The surface covered by this nanobody lies on a DUF4189 domain-containing protein from Leptotrichiaceae, where several strands, the adjoining helices and short loops present a mixture of aromatic and charged side chains. All structures and binding effects described here are computed, and none is measured.

Target sequence: MMKKIIMLFIIMSFFSFSYYDYYGAIALNLNTGYSGYSYNYRNQYDAERAALRHCGRACRIIVSYKNSCAAVAWSASTGAYGWYSSRNPRNNNLGAKKYCRYRDCQVVSNVCTSW

Starting nanobody: QVQLQESGGGLVQAGDSLRLSCTTSGSIFPGMVFGWFRQAPGEEREFGASIRDDGDTDYADSVKGRFTISRDNAKNTVYLQMNSLKAEDTAVYYCAADPGGGSSFSDFAQYWGQGTQVTVSS

In silico complex, binder last:
Amino acid sequence: MMKKIIMLFIIMSFFSFSYYDYYGAIALNLNTGYSGYSYNYRNQYDAERAALRHCGRACRIIVSYKNSCAAVAWSASTGAYGWYSSRNPRNNNLGAKKYCRYRDCQVVSNVCTSW
Amino acid sequence: QVQLQESGGGLVQAGDSLRLSCTTSGSIFPGMVFGWFRQAPGEEREFGASIRDDGDTDYADSVKGRFTISRDNAKNTVYLQMNSLKAEDTAVYYCAADPGGGSSFSDFAQYWGQGTQVTVSS
């Protein structure tokens, strides 16, 4: 009985997983609405560089996120944008469009990291 | 391109009021968010207040209740009314503008003014 309990406890200890922070970012070209993104990077700096590399020269980082999701929306008629970040991708789409504020706002990126 | 020009800074005594103005020009988008930031000597720039096109405002805790941001779209001007000024409010004040927003205001607004000095003597 006690040897089986100790064995079970040792097995559970071997399944203790290291927890990693996963970083991502979303970049946007404010003039065109083209969007680049990154996810599952080990730090914020590398995540942001990767999002900018995807997006191109004229892009700006809009949001950085960790162990979560984010979305960006953009209005072609005004150049306005909005963003929202939470672990719920549907709420992020709605929040990004809400903060973008124009009827023609469309989500251009919705991405998640692992966690 | 958006141009921002601050004015109204100066030397005042603790307890005084001061009103800053930020004249805006250029390619102003209807949904553009405006804000005021400040930077004390040797410190990082910090958020003070922001105002959206629908009138929604946000304030840093350190100024809440004492400062009021407002905008007059007919005059292309954003204001910061500063009441009950303290020595800790001494800083260069910057007007900022950004074409978007989110669940929190970003310290990396796209457009910045040159700043205006506010000095509060005790």
């Amino acid at each position: 009985m006690m040897k089986k309990i100790i064995m079970l406890f040792i097995i559970m200890s071997f399944f203790s997983f290291s927890y990693y922070d996963y970083y991502g970012a979303i970049a946007l070209n404010l003039n065109t609405g083209y969007s680049g993104y990154s996810y599952n990077y080990r730090n914020q700096y590398d995540a942001e560089r990767a999002a900018l590399r995807h997006c191109g020269r004229a892009c700006r980082i809009i949001v950085s996120y960790k162990n979560s999701c984010a979305a960006v929306a953009w209005s072609a008629s005004t150049g306005a944008y909005g963003w929202y970040s939470s672990r719920n991708p549907r709420n992020n789409n709605l929040g990004a469009k809400k903060y973008c504020r124009y009827r023609d706002c469309q989500v251009v990126s919705n991405v998640c990291t692992s966690w | 391109q958006v141009q921002l020009q601050e004015s109204g800074g100066g030397l005042v005594q603790a307890g005084d009021s001061l009103r800053l103005s930020c004249t805006t020009s250029g390619s102003i988008f209807p949904g553009m968010v405006f804000g005021w930031f400040r930077q004390a000597p040797g410190e990082e720039r910090e958020f003070g207040a922001s105002i959206r096109d629908d009138g929604d405002t946000d304030y840093a805790d350190s100024v809440k209740g004492r400062f009021t941001i407002s905008r007059d779209n007919a005059k292309n001007t954003v204001y910061l009314q500063m009441n009950s000024l303290k020595a800790e409010d001494t800083a260069v004040y910057y007007c900022a503008a950004d074409p978007g927003g989110g669940s929190s205001f970003s310290d990396f607004a796209q457009y910045w003014g040159q700043g205006t000095q506010v000095t509060v003597s005790s």

Numbering is sequential along each chain and follows no antibody scheme. Mutations are always in the binder, and target residues are marked as such. Each design is built on the running best and replaces it only if predicted to bind better. The starting nanobody has no reliable placement on the target.

With proline in place of Gly101 in CDR3, predicted binding to the target gets worse. Neither version can be placed with confidence, so contacts cannot explain the difference, and the starting design stays.

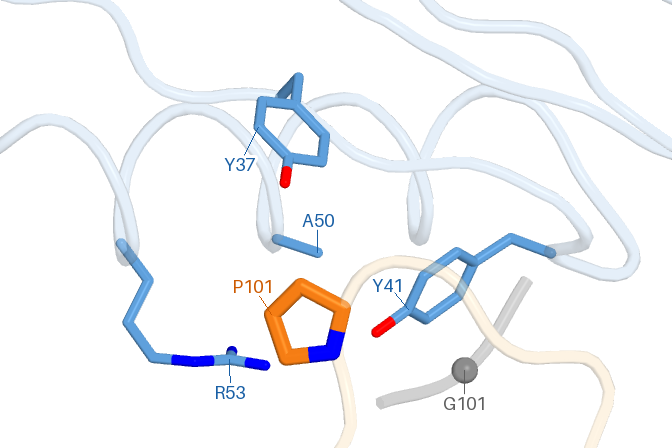
Proline in place of Gly101 near target Tyr37, Tyr41 and Arg53, with the old binder laid onto the new pose (old residue gray, new orange, target blue). These views use one predicted model apiece and draw its polar contacts as dashes; the description keeps to bonds found in a majority of the models.

Binding with phenylalanine in place of Arg52 in CDR2 and arginine in place of Pro99 in CDR3 is predicted to improve greatly. A defined pose appears: Phe52 rests against target Tyr99 and Arg101, while Arg99 lies against target Tyr81 and pairs with it backbone to backbone. Arginine supplies a backbone NH that proline lacks, which may help, although the two effects are not separated. Both mutations are kept.

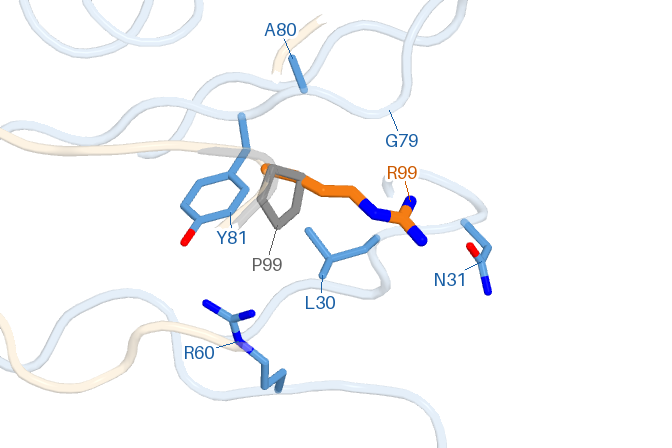
Arginine in place of Pro99, beside target Leu30, Gly79 and Tyr81.

After serine goes in place of Phe29 in CDR1 and proline in place of Arg99, the binder is expected to bind more loosely. Position 29 makes no lasting contact either way. Pro99 lies against target Leu30 and Tyr81, but the backbone hydrogen bond is lost and the pose shifts, suggesting that packing does not substitute for that pairing.

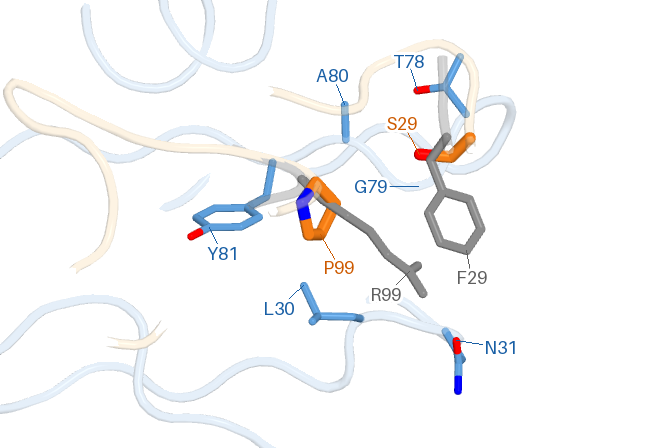
Proline in place of Arg99 and serine in place of Phe29, with target Leu30, Thr78 and Tyr81.

Relative to the running best, leucine in place of Gly102 and threonine in place of Ser104 greatly weaken the modelled association. Both original CDR3 residues only graze target Trp83, with Gly102 also near target Tyr99, yet the variant has no reliable pose. The loop may lack room for larger, branched side chains.

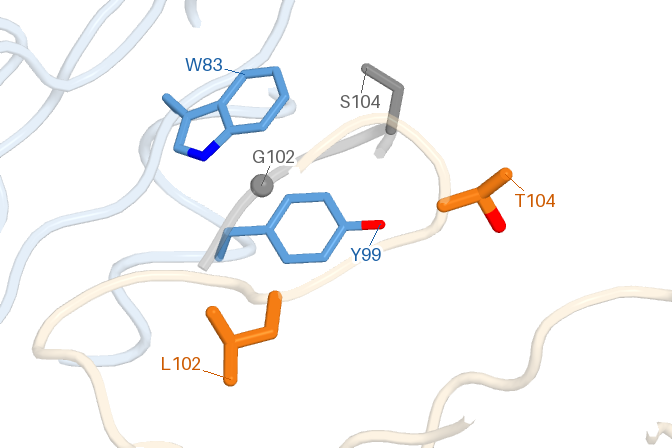
Leucine in place of Gly102 and threonine in place of Ser104, overlaid on the earlier pose by target Trp83 and Tyr99.

When it comes to tryptophan in place of Gly100, predicted binding gets much worse. This CDR3 glycine only brushes target Tyr81, and the single mutation is enough to lose the defined pose. The position probably needs glycine's small size or its backbone freedom.

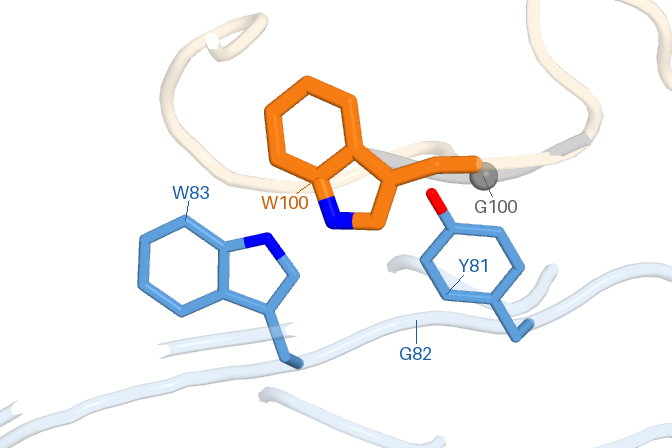
Tryptophan in place of Gly100, near target Tyr81, Gly82 and Trp83.

Computed binding with arginine in place of Gly31, asparagine in place of Asp58 and arginine in place of Asp107 improves greatly. In CDR1, position 31 goes from grazing target Tyr102 to a backbone hydrogen bond with target Arg101. Neither aspartate has a steady partner, whereas Asn58 in CDR2 hydrogen-bonds to target Tyr99 and Arg107 in CDR3 forms a salt bridge with target Glu48.

Elsewhere, Asp56 pairs with target Lys98 and Gly100 gains a backbone hydrogen bond to target Tyr81, while Arg99 and Ser103 lose some packing. The wider polar network plausibly explains the gain, and all three mutations carry forward.

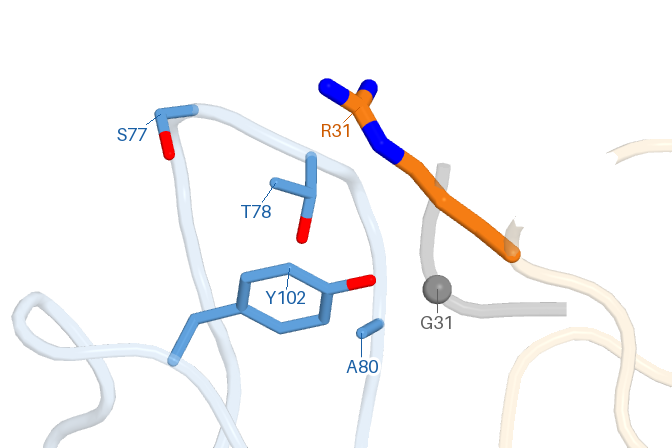
Arginine in place of Gly31, near target Thr78, Ala80 and Tyr102.

After three reversions, glycine in place of Arg31, arginine in place of Phe52 and proline in place of Arg99, the binder is predicted to bind far more loosely. Gly31 and Pro99 still find partners, but Arg52 brings a positive charge close to target Arg101, where phenylalanine packs. Asp53 and Asp56 lose contacts too, so repulsion may be unsettling CDR2.

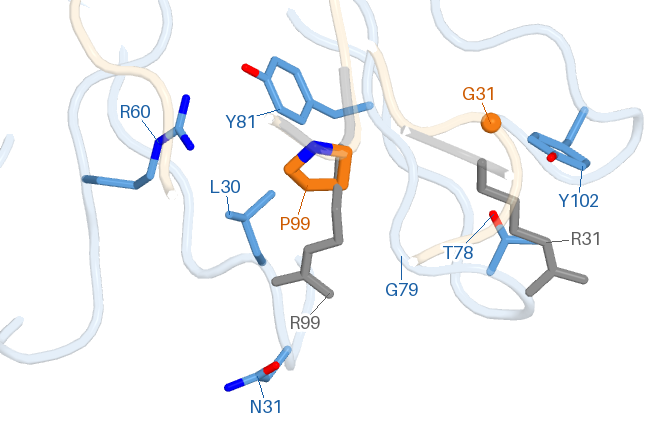
Proline in place of Arg99 and glycine in place of Arg31, with target Leu30, Tyr81 and Tyr102.

Against the running best, lysine in place of Asn58 and asparagine in place of Asp98 sharply weaken the predicted association. Lys58 keeps the hydrogen bond to target Tyr99. Asn98 in CDR3 retains its contacts with target Tyr81 but, being neutral, loses the salt bridge to target Arg60. That loss may contribute, as may a rearrangement around target Arg101, which gains Asp54 as a partner but loses packing from Phe52 and Asp53.

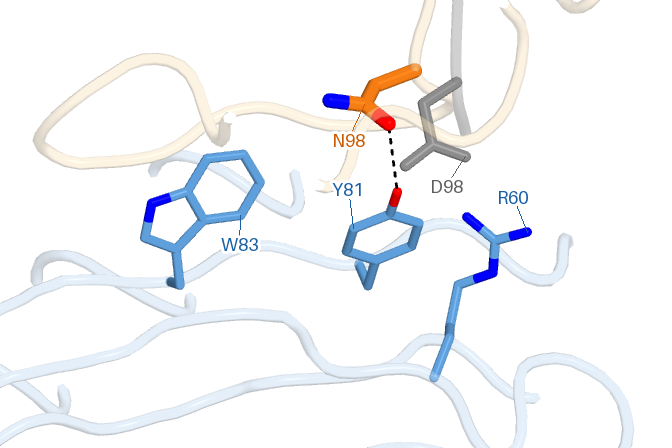
Asparagine in place of Asp98, with target Arg60, Tyr81 and Trp83.

With tyrosine in place of both Phe52 and Gly102, modelled binding gets much worse. No dependable pose remains. The added hydroxyl at 52 may fit poorly against target Tyr99 and Arg101, or a ring at 102 may crowd the loop, as leucine may do.

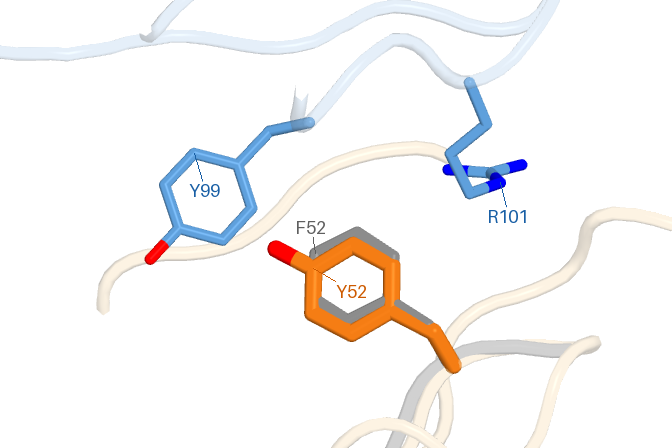
Tyrosine in place of Phe52, overlaid on the earlier pose by target Tyr99 and Arg101.

Binding with glutamate in place of Gly101, serine in place of Gly102 and phenylalanine in place of Ser106 is computed to worsen greatly. In the running best, Gly101 pairs with the backbone of target Trp83, and Ser106 skims target Ile61, Ile62 and Tyr81. The variant cannot be placed reliably, perhaps because added side chains keep CDR3 off the strand.

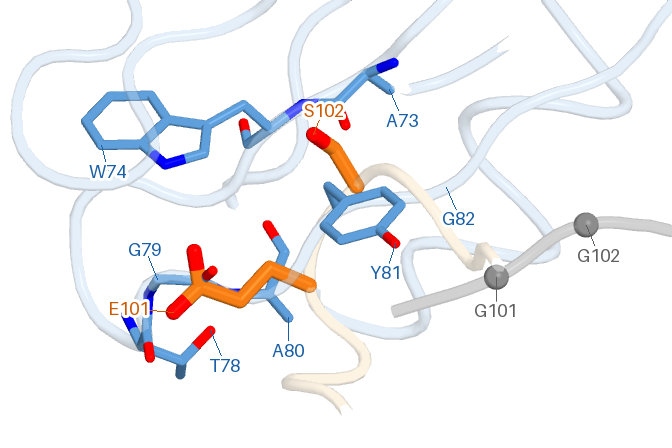
Glutamate in place of Gly101 and serine in place of Gly102, overlaid on the earlier pose near target Trp74, Tyr81 and Gly82.

After isoleucine goes in place of Val33, glutamate in place of Asp53 and arginine in place of Ser103, looser binding is expected. Arg103 gains packing on target Tyr84 and Tyr99 and a hydrogen bond to the former, while Ile33 in CDR1 loses only a marginal contact. Glu53, however, gives up aspartate's salt bridge to target Arg101 and hydrogen bond to target Tyr102, and the Asp56 salt bridge also goes. Length at 53 seems to matter as well as charge.

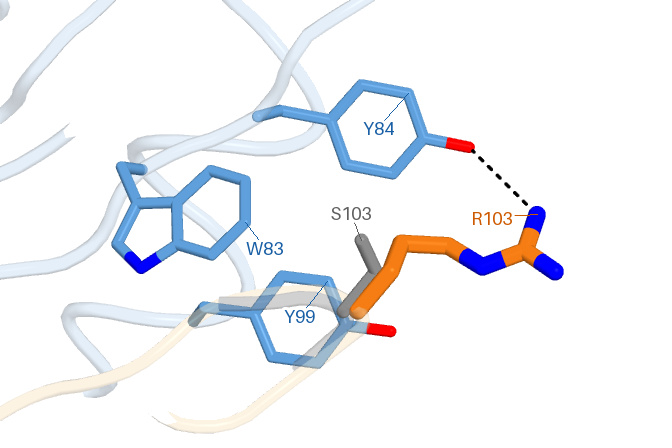
Arginine in place of Ser103, with target Trp83, Tyr84 and Tyr99.

Relative to the running best, proline in place of both Ser103 and Gln110 strengthens the predicted association. Where serine makes only glancing contact, Pro103 nestles against target Trp83, Tyr84 and Tyr99, and Gly101 adds a backbone pairing with target Tyr81. Proline's compact nonpolar ring suits aromatic faces and may steady CDR3. Position 110 still only grazes target Arg60, though it could contribute. Both prolines are kept.

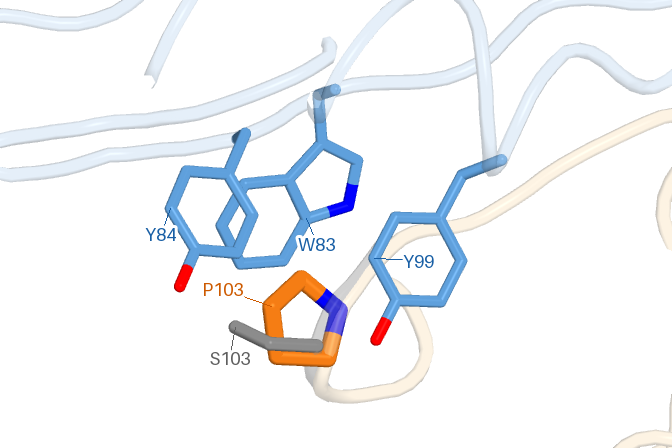
Proline in place of Ser103, with target Trp83, Tyr84 and Tyr99.

When it comes to serine in place of Arg31 and tryptophan in place of Phe52, predicted binding gets worse. Ser31 packs against target Tyr102, which Arg31 only skims at this stage, and Trp52 keeps both of phenylalanine's partners. These contacts do not explain the decline.

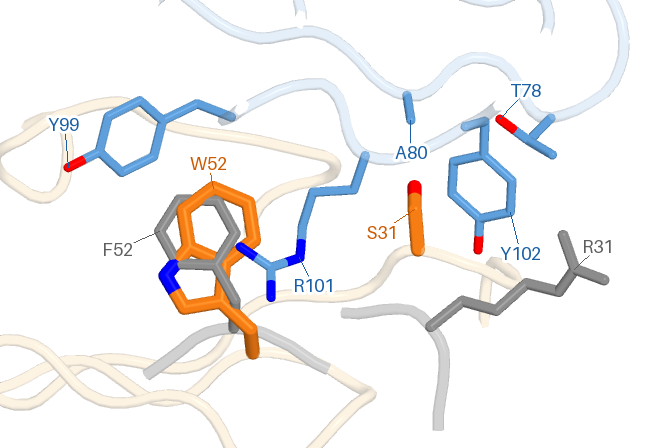
Tryptophan in place of Phe52 and serine in place of Arg31, with target Tyr99, Arg101 and Tyr102.

Modelled binding with arginine in place of Phe52, proline in place of Arg99 and glutamine in place of Pro110 worsens greatly. Arg52 again sits close to the like charge of target Arg101, while position 110 remains peripheral. Pro99 makes additional contacts, but Gly100 loses its backbone hydrogen bond to target Tyr81 and Phe108 leaves target Ile61. Repulsion and a disturbed CDR3 may both count.

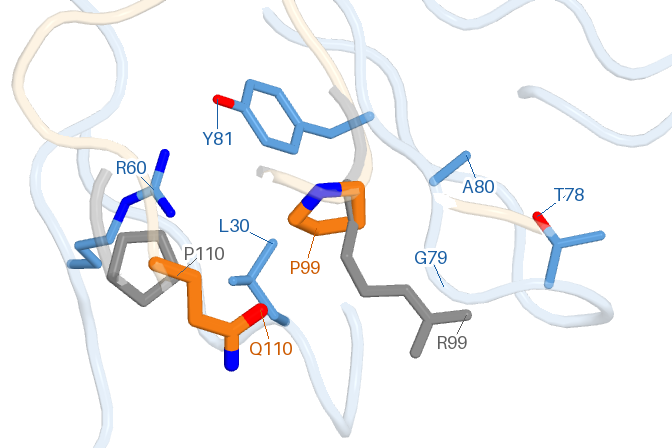
Proline in place of Arg99 and glutamine in place of Pro110, with target Leu30, Arg60 and Tyr81.

After aspartate goes in place of Phe52 and tyrosine in place of Pro103, the binder is expected to bind far more loosely. Asp52 finds no steady partner, despite being opposite in charge to target Arg101. Tyr103 keeps target Trp83 and Tyr84, but neither new residue packs against target Tyr99, and Gly101 loses its pairing with target Tyr81. Reduced nonpolar contact is a plausible cost.

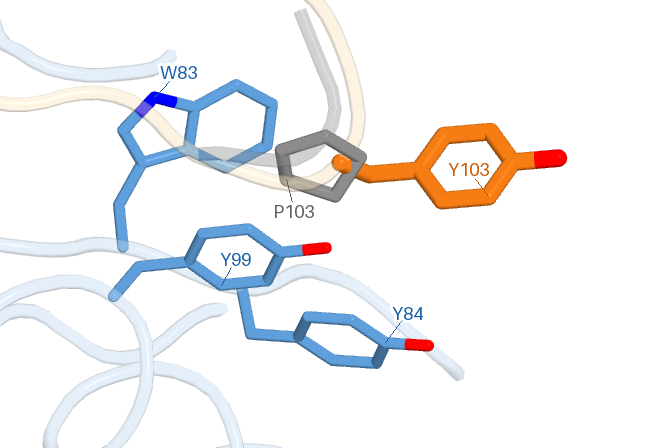
Tyrosine in place of Pro103, with target Trp83, Tyr84 and Tyr99.

Compared with the running best, arginine in place of Phe52 and serine in place of Pro103 greatly weaken the computed association. Arg52 lies against target Tyr99 and hydrogen-bonds to its backbone, but the packing on target Arg101 is gone. Ser103 merely brushes the aromatic cluster that proline covers, so lost packing at either site could be responsible.

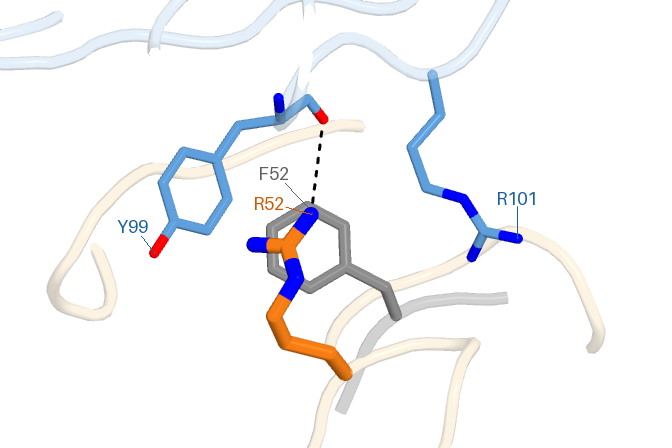
Arginine in place of Phe52, with target Tyr99 and Arg101.

With methionine in place of both Phe52 and Asp98, predicted binding gets much worse. Met52 hardly reaches target Arg101, and Met98 loses both the salt bridge to target Arg60 and the hydrogen bond to target Tyr81. Asp53 and Gly100 each lose a hydrogen bond as well. A flexible nonpolar chain apparently reproduces neither the flat ring nor the carboxylate.

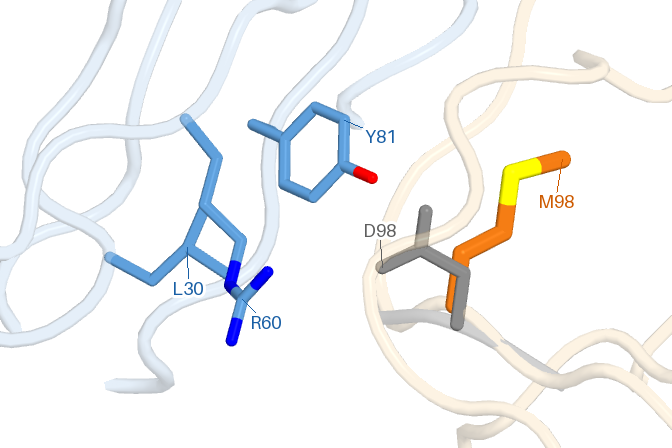
Methionine in place of Asp98, with target Leu30, Arg60 and Tyr81.

Binding with leucine in place of Asp53 and serine in place of Asp98 is predicted to worsen sharply. Leu53 has no lasting contact, and Ser98 keeps only the hydrogen bond to target Tyr81. Their salt bridges to target Arg101 and Arg60 are gone, and new packing by Phe108 and Pro110 appears unable to compensate.

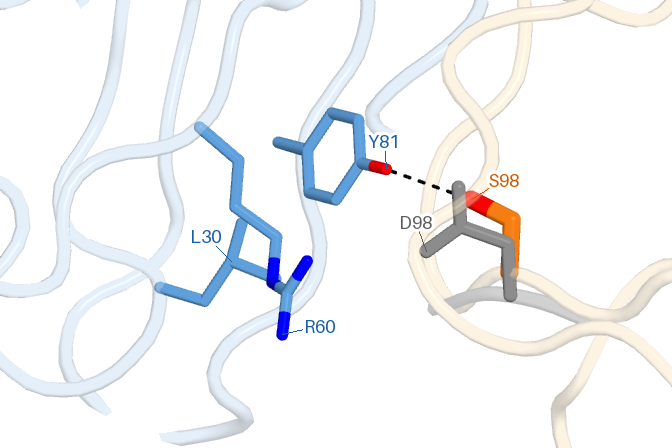
Serine in place of Asp98, with target Leu30, Arg60 and Tyr81.

After methionine goes in place of Phe105 in CDR3, the binder is expected to bind tighter. Neither side chain contacts the target steadily, but neighbouring Ser104 gains a backbone hydrogen bond to target Trp83. The benefit is probably indirect, through the shape of the loop, and the mutation is kept.

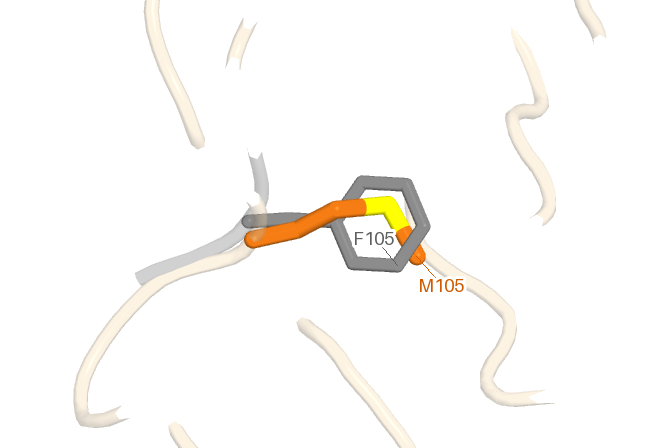
Methionine in place of Phe105, with no target residue near enough to draw.

This last design is the best overall, with a confidently modelled interface and far better predicted binding than the start. Its mutations give it Arg31, Phe52, Asn58, Arg99, Pro103, Met105, Arg107 and Pro110.

Final sequence: QVQLQESGGGLVQAGDSLRLSCTTSGSIFPRMVFGWFRQAPGEEREFGASIFDDGDTNYADSVKGRFTISRDNAKNTVYLQMNSLKAEDTAVYYCAADRGGGPSMSRFAPYWGQGTQVTVSS

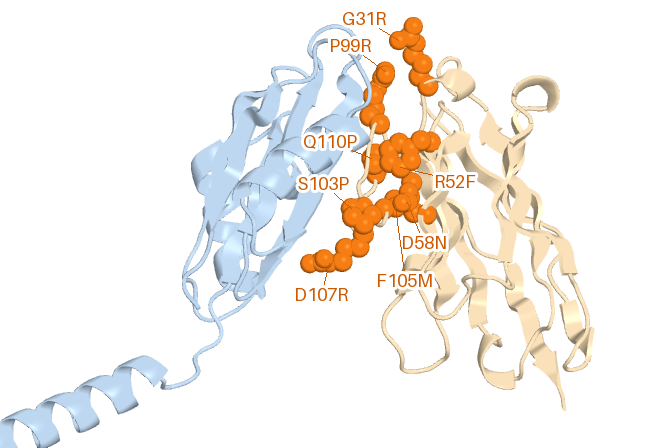
The final complex, with the target pale blue, the binder pale orange and side chains that differ from the start as orange spheres.

The predictions favor a binder whose CDR3 lies close along the target strand bearing Tyr81 and Trp83, held by backbone hydrogen bonds from positions 100, 101 and 104. This goes with glycines at 100 to 102, arginine at 99 against target Leu30 and Gly79, and methionine at 105 away from the interface. Packing comes from a compact proline at 103 among target Trp83, Tyr84 and Tyr99, a plain phenyl ring at 52 against target Tyr99 and Arg101, and Phe108 against target Glu48 and Ile61.

Around these, the predictions favor matched charges: aspartates at 53 and 98 for target Arg101 and Arg60, and arginine at 107 for target Glu48, supported by hydrogen bonds from Arg31 and Asn58. Most of these preferences are inferred from mutations made together. On that evidence, the changes to avoid are bulk in the glycine stretch, proline at 99, loss of either aspartate, and replacement of Phe52, including by a positive charge beside target Arg101.